The target is the DUF1854 domain-containing protein from a Candidatus Bathyarchaeota archaeon.

Target sequence: MPLSDFLKSLNILDPKKVKVFIEEQGNSLKLIIDGKVLSGLIPARPFPITHPEFIIFRDNYGVDVCMIKDYRALDEESRRNLQKILDKLYFIPRIIRIKRIETSGDEFIWDVVTDRGPKTFRTRGRMSVIQVENRVVITDINSNVYEIEDLSNLDAHSISELELTI

Starting binder sequence: QLSKKELKQEVAVLEKMLVSIIDYFDDNDDDDDDDDDDDDDEIIASAFQIILSIYRYLKFQLKSLQ

In silico complex, binder last:
């Protein structure tokens, strides 16, 4: 039974034995557990309403690797590093207006207004802009994510700029 | 026809149930001696799968109400 095997193989870590580091690109974590090193991990909150402190760490393929029932029990530096990545992943700025999109070599430079203030970022390749129905998800070259919630709500100038990237 | 508040309450109940099941399996890793545990473990694992499916559906519905 695959689910039953998953439940029995839960890899729950003792947070007192874990050190958490942000990797050089700033988008993933390295865990050191009793001298064992796990790299390229992405944290997630599977139970965000009632247990926001419960964290699962997944590899680049989305496979659950290990978990901590309460990340508040980590040492202060590890907890801060984890919190920084969690805040980045669970906070997606919404683009309200596109001031300008320009080309620069093989990249697009975006100058936008978001619900969190103005932002400038770069994308590379047309696969960085993914449309699902009227929603658009944009991933910049640093793996930061931005969202246009509904294309029908954008002004005509913003739409004309966005068409450069499709 | 659940409201956003009611839907959040249902999702929270499911979260608590899922965490309780995880705690159950985490606590039982160290104790192999009970002769009835395998049947209970299978029933509880099956319940986890059903609850997880309902939970994923309700989270999707809650997100669509944003």
């Amino acid at each position: 039974m695959p689910l039953s095997d998953f439940l029995k193989s839960l890899n729950i870590l003792d947070p007192k034995k874990v050190k958490v580091f942000i990797e050089e690109q700033g988008n993933s974590l390295k865990l050191i557990i009793d001298g064992k090193v796990l790299s390229g991990l992405i944290p997630a909150r599977p139970f965000p309403i009632t247990h926001p402190e419960f964290i699962i760490f997944r590899d680049n393929y989305g496979v659950d690797v290990c978990m901590i029932k309460d990340y508040r029990a980590l040492d202060e530096e590890s907890r801060r590093n984890l919190q920084k990545i969690l805040d980045k992943l669970y906070f997606i700025p919404r683009i309200i207006r596109i001031k300008r999109i320009e080309t620069s070599g093989d990249e697009f430079i975006w100058d936008v207004v978001t619900d969190r203030g103005p932002k400038t970022f770069r994308t590379r390749g047309r696969m960085s802009v993914i449309q699902v129905e009227n929603r658009v998800v944009i991933t910049d070259i640093n793996s930061n994510v931005y969202e246009i919630e509904d294309l029908s709500n954008l002004d005509a100038h913003s739409i004309s700029e966005l068409e450069l990237t499709i | 026809q659940l409201s956003k508040k009611e839907l959040k309450q249902e999702v929270a109940v499911l979260e608590k149930m899922l965490v309780s099941i995880i705690d159950y399996f985490d606590d039982n890793d160290d104790d192999d001696d009970d002769d009835d545990d395998d049947d209970d473990d299978e029933i509880i694992a099956s319940a986890f799968q059903i609850i997880l499916s309902i939970y994923r559906y309700l989270k999707f519905q809650l997100k669509s109400l944003q």

All structures and binding effects described here were inferred by computation, and none was observed in an experiment.

The first mutant carried D26F, in the binder's first helix. The starting design had no reliable placement on the target, so Asp26 had no known partners. The mutant came out behind in the prediction. It too lacked a credible binding mode, leaving no contacts to explain the result, and the starting design remained the incumbent.

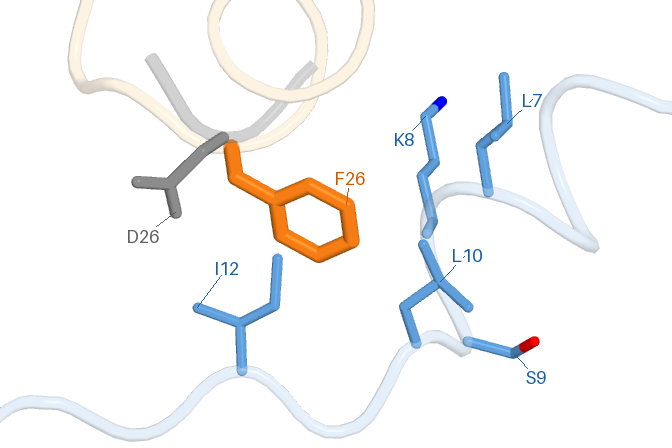
D26F near target residues Leu7 to Leu10 and Ile12, with the old binder overlaid on the new pose; in the close-ups, the old side chain is gray, the new one orange and the target blue. The close-ups each come from a single predicted structure, whose polar contacts are dashed; some don't hold up in repeat predictions, and the text doesn't count them.

V11M changed an earlier position in the same helix, where Val11 likewise had no assignable contacts. This mutant scored far above the starting design and became the incumbent. A well-defined complex now appeared, with Met11 resting against the target's Ile49. Methionine is longer and more flexible than valine, and probably reached a nonpolar surface that the short, branched side chain could not.

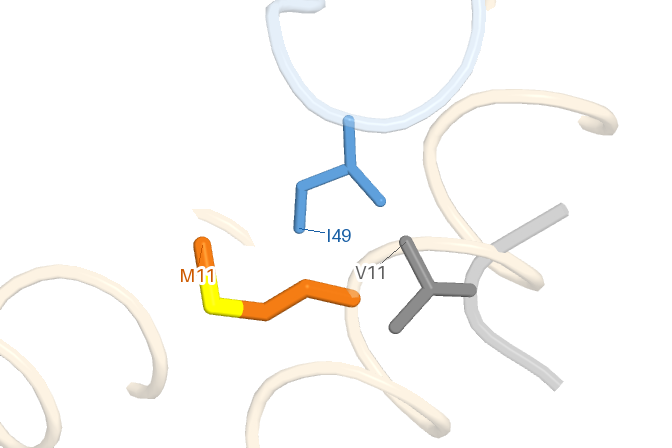
V11M beside the target's Ile49.

M11Y replaced the methionine lying against the target's Ile49 with an aromatic residue. The substitution was predicted to diminish binding greatly. The complex was no longer well defined, perhaps because a broad, rigid ring could not adapt to Ile49 as a flexible chain could.

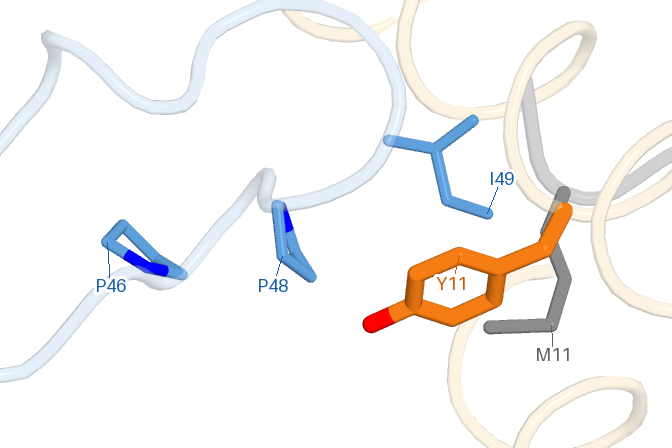
M11Y overlaid on the earlier pose, near the target's Pro46, Pro48 and Ile49.

E15K reversed a charge one helical turn farther along. Glu15 had touched the target's Phe47, Ile49 and Thr50, forming hydrogen bonds with the backbone of the latter two and with the Thr50 side chain. The mutant was a far poorer predicted binder and had no dependable pose. A carboxylate can accept hydrogen bonds from backbone amides and a hydroxyl, whereas the lysine ammonium group only donates, so it probably could not hold this target loop.

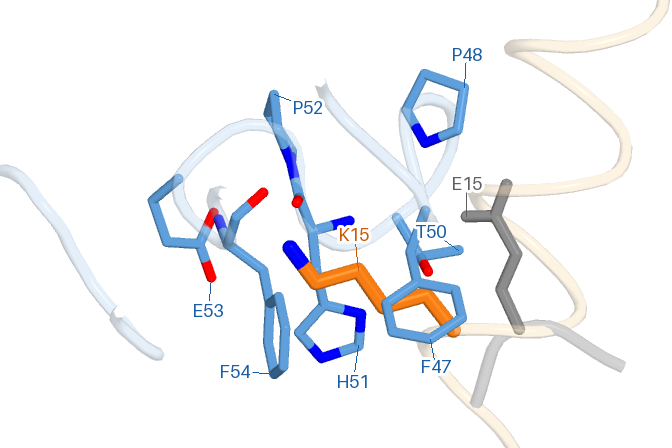
E15K overlaid on the earlier pose, with target residues including Phe47, Thr50 and His51.

In V19H, histidine took the place of a first-helix valine that had nestled against the target's Phe47 and His51. The prediction put this mutant far behind the incumbent. No convincing arrangement of the complex remained, suggesting that the larger, more polar imidazole fitted badly between those rings.

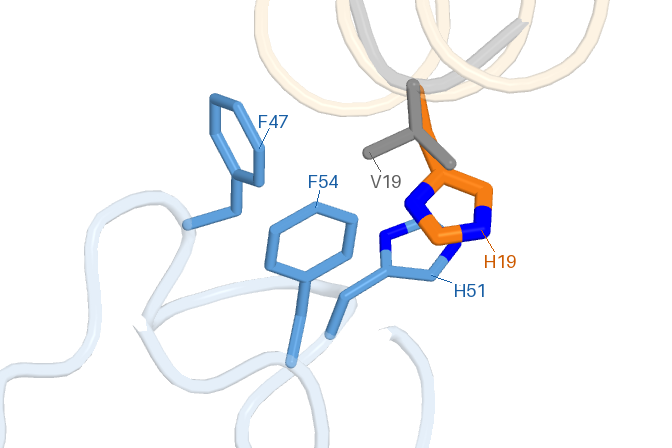
V19H overlaid on the earlier pose, near the target's Phe47, His51 and Phe54.

F48M lay in the binder's second helix, where Phe48 had contacted Phe6 and Leu7 of a short helix near the target's N-terminus. The substitution was predicted to be very harmful. Met48 still reached Leu7 but no longer Phe6. Nonpolar character alone was apparently insufficient, and the flat phenyl ring may have matched this surface more closely.

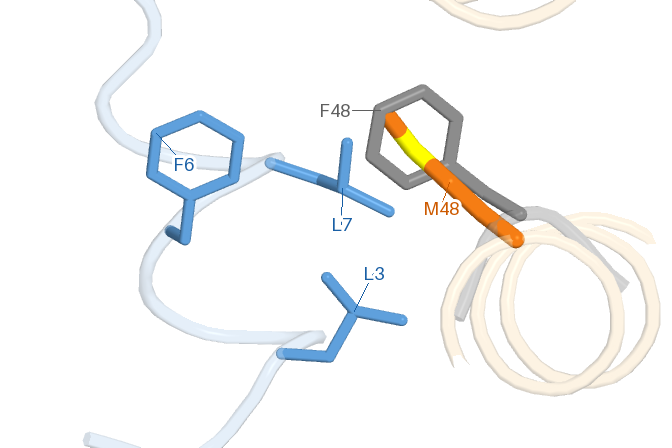
F48M with the target's Leu3, Phe6 and Leu7.

V19A shortened the valine next to the target's Phe47 and His51. This mutant scored far below the incumbent. It could not be placed with confidence, presumably because a lone methyl group left too little nonpolar contact. Together with the histidine result, this suggested a site with narrow requirements for size and shape.

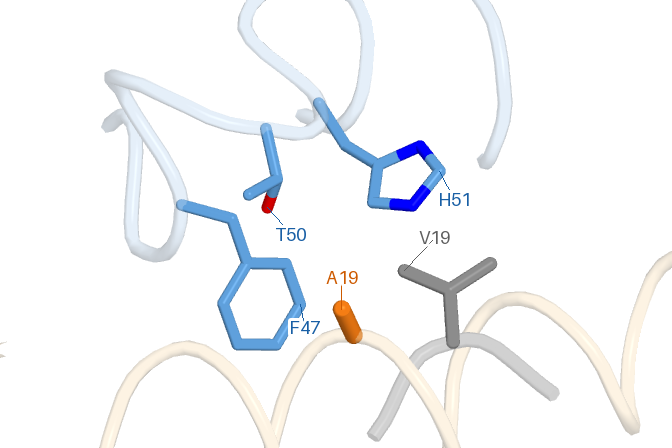
V19A with the target's Phe47, Thr50 and His51.

D29R altered the far end of the first helix, where Asp29 had made no lasting contact with the target. The substitution was predicted to boost binding greatly, and the design carrying both Met11 and Arg29 became the incumbent. Arg29 formed hydrogen bonds with the backbone of the target's Lys8 and Leu10. Elsewhere, the binder's Phe25 gained contact with the target's Ser4 and Lys8, and the binder's Asp41 formed a salt bridge with that lysine, although Phe48 of the binder lost touch with the target's Phe6. The long arginine probably supplied donors to carbonyl groups exposed at the end of the target's short helix, something aspartate could not do.

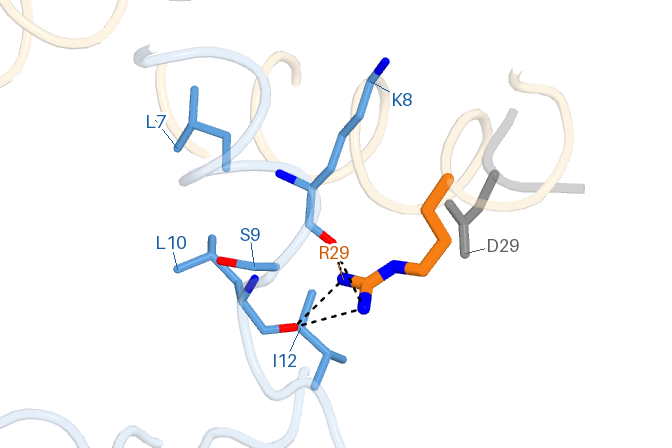
D29R beside target residues Leu7 to Leu10 and Ile12.

Q1H changed the binder's N-terminal residue, a loop glutamine with no persistent partner on the target. The substitution was predicted to be harmless but offered no gain, so the incumbent stayed. His1 also made no stable contact, consistent with a position outside the interface.

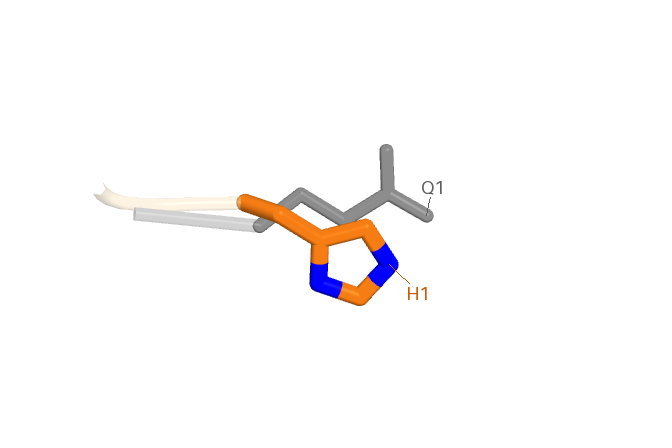
Q1H with the old binder overlaid on the new pose and no target residue near enough to show.

At the opposite terminus, Q66N shortened another loop glutamine that had no regular contact with the target. The mutant scored about level with the incumbent and was not carried forward. Asn66 found no lasting partner either, but the pose shifted. The binder's Phe25 exchanged the target's Ser4 and Lys8 for Leu3, Phe6 and Leu10, while the binder's Ile22 moved off that Leu10. The contacts did not explain why a terminal substitution should cause this movement.

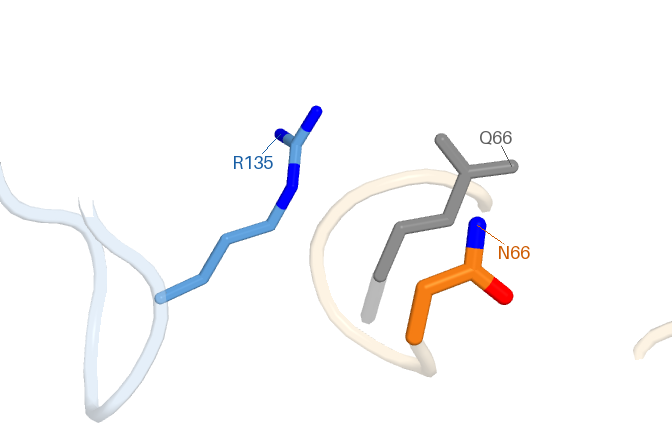
Q66N with the target's Arg135.

F48W enlarged the second-helix ring that, in the incumbent, lay against the target's Leu7. The mutant was a poorer predicted binder. Trp48 contacted the target's Phe6 instead, and the binder's Glu42 lost its hydrogen bond to the backbone of the target's Ser4. The bulkier indole may have disturbed the seating of the second helix.

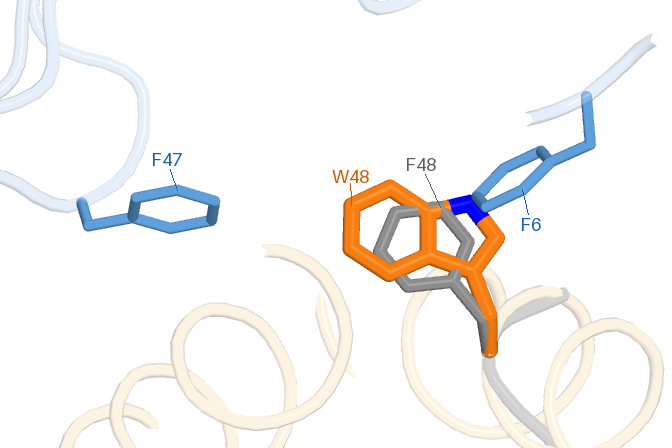
F48W near the target's Phe6 and Phe47, with the old binder overlaid on the new pose.

F25M exchanged a first-helix ring for a flexible chain. Phe25 had covered the target's Ser4, Leu7 and Lys8. This mutant came out behind in the prediction. Met25 touched the target's Leu7 and Leu10, and the binder's Phe48 regained the target's Phe6. However, the binder's Ile22 left the target's Leu10, and the target's Lys8 lost both its backbone hydrogen bond from Arg29 and its salt bridge with Asp41. The ring had probably helped to align those polar interactions.

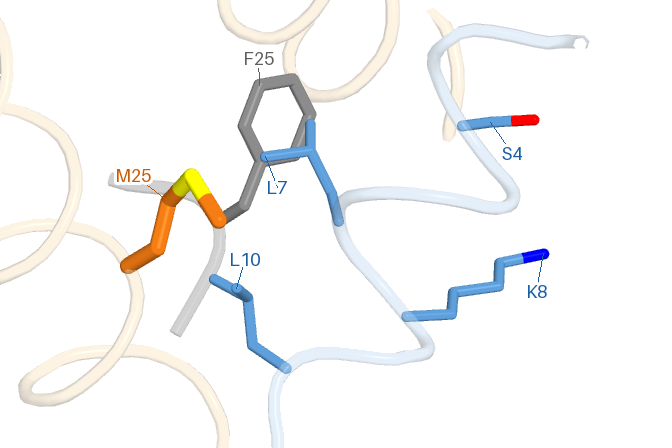
F25M among the target's Ser4, Leu7, Lys8 and Leu10.

M11K put lysine in place of the methionine bordering the target's Ile49. The substitution was predicted to be very harmful. The mutant had no trustworthy pose. Lysine resembles methionine in reach and flexibility, so its charged tip was the likely difficulty beside a hydrocarbon side chain.

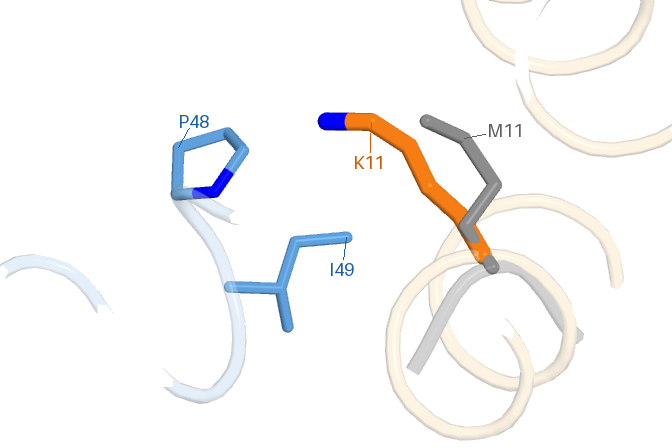
M11K overlaid on the earlier pose, near the target's Pro48 and Ile49.

I22Y introduced a phenol midway along the first helix, where Ile22 had sat among the target's Leu10, Phe47 and Phe54. The mutant scored far below the incumbent. Tyr22 kept all of those neighbors and also reached the target's Met67, so lost contacts could not account for the result. The ring may have crowded this nonpolar site, or buried its hydroxyl without a partner.

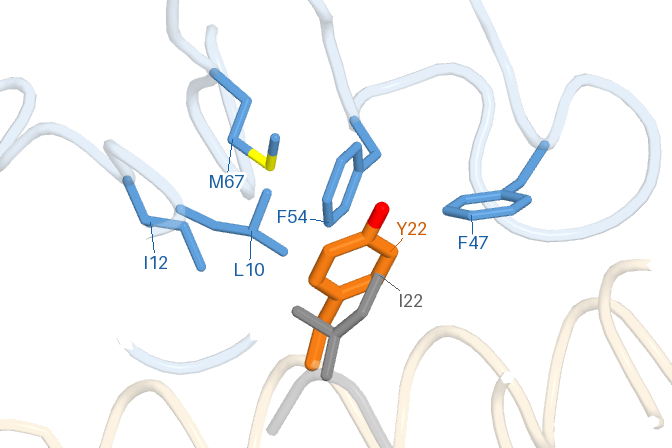
I22Y among the target's Leu10, Ile12, Phe47, Phe54 and Met67.

L18V trimmed a first-helix leucine that had leaned on the target's Phe47. It was predicted to diminish binding sharply. The binder's placement became uncertain. Valine probably fell short of the ring, and its branching close to the backbone also tends to suit a helix less well.

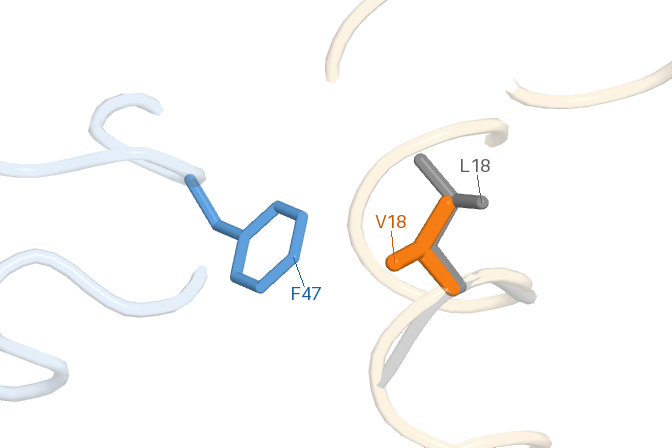
L18V overlaid on the earlier pose, beside the target's Phe47.

F48A removed the ring that touched the target's Leu7. The mutant came out behind the incumbent in the prediction. Ala48 only grazed Leu7, and the target's Ser4 lost both its contact with the binder's Phe25 and its backbone hydrogen bond to the binder's Glu42. With methionine, tryptophan and alanine all trailing phenylalanine, the position seemed to need a particular shape as well as nonpolar bulk.

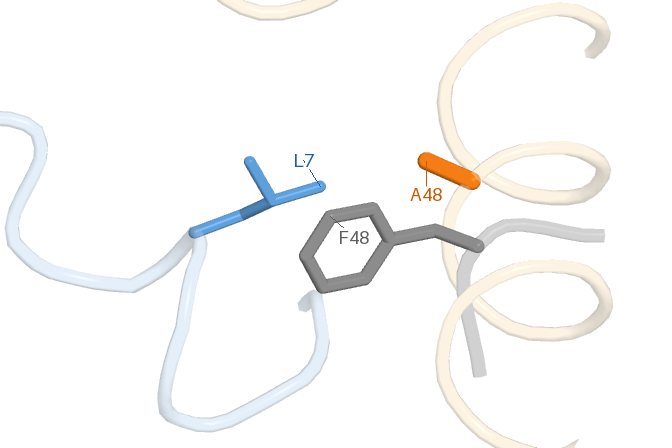
F48A beside the target's Leu7.

E15G deleted the side chain that had lain along the target's Phe47, Ile49 and Thr50 and made hydrogen bonds to that loop. The mutant was a much poorer predicted binder. As with lysine, no clear binding mode survived. The shared loss of the carboxylate suggested that it served as an anchor, though glycine may also have loosened the helix.

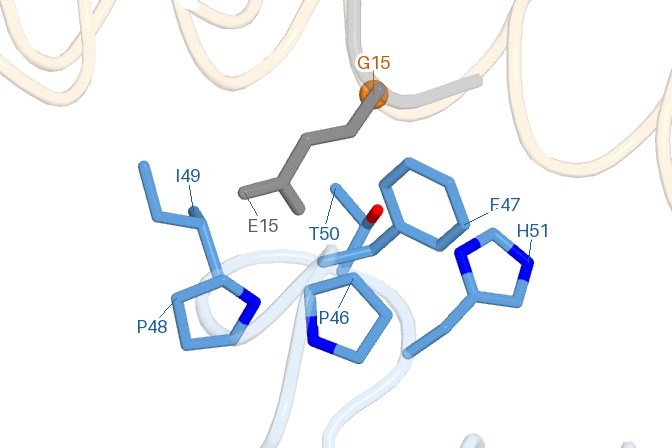
E15G overlaid on the earlier pose, along target residues Pro46 to His51.

D26L replaced an aspartate with a nonpolar residue of similar size. In the incumbent, Asp26 had touched the target's Ile12 and formed a salt bridge with its Lys69. The substitution was predicted to be harmful. Leu26 retained only Ile12. The binder's Arg29 lost its backbone hydrogen bonds and its Phe25 left the target's Ser4, although its Phe48 recovered the target's Phe6. The charge pair had probably steadied this end of the helix, which would also be consistent with the earlier D26F result.

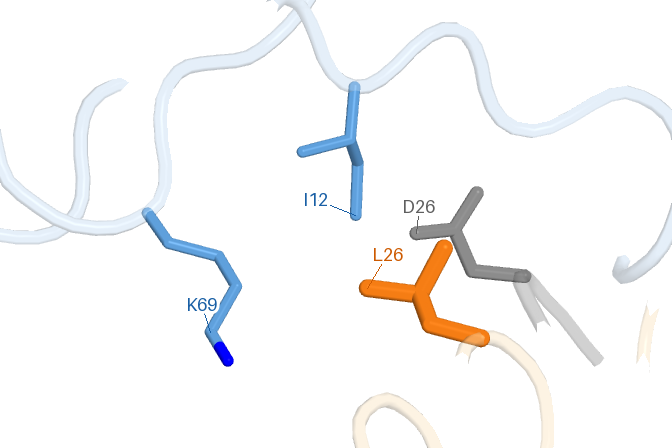
D26L with the target's Ile12 and Lys69.

The best design overall combined V11M and D29R. It scored far above the starting design and had a confidently modelled interface.

Final binder sequence: QLSKKELKQEMAVLEKMLVSIIDYFDDNRDDDDDDDDDDDDEIIASAFQIILSIYRYLKFQLKSLQ

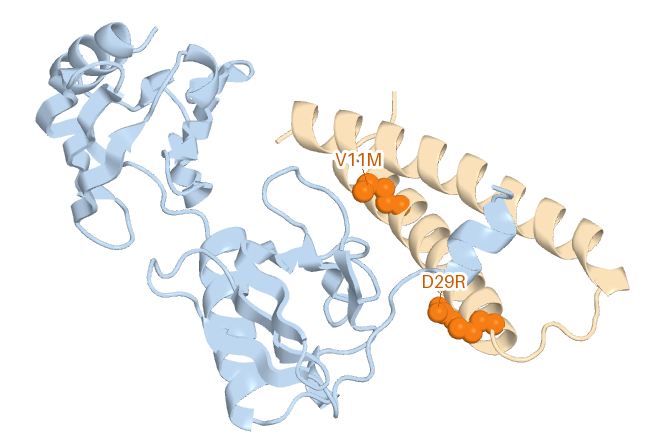
The final complex, with the target pale blue, the binder pale orange and the side chains that differ from the start shown as orange spheres.

For this target, the predictions favored a closely fitted nonpolar stripe along the binder's first helix. It comprised a flexible, uncharged Met11 at the target's Ile49, and the aliphatic Leu18, Val19 and Ile22 around the target's Phe47. The binder's Phe25 and Phe48 provided phenyl rings against the target's short N-terminal helix around Leu7.

The favored polar anchors were the binder's Glu15, an acceptor for the target's Ile49–Thr50 loop; Asp26, an acid facing the target's Lys69; and Arg29, a long donor to the backbone of the target's Lys8 and Leu10. In the model, the binder's Asp23, Asp41 and Glu42 added links to the target's Lys69, Lys8 and Leu3–Ser4 segment, respectively, but were never varied.

The predictions disfavored rings at binder positions 11, 19 and 22, a positive charge at 11 or 15, shorter side chains at 18 or 19, and loss of the acids at 15 and 26 or of the phenylalanines at 25 and 48. The terminal substitutions made little difference. Predicted binding appeared to depend more on matching shape and polar partners than on adding bulk or hydrophobicity.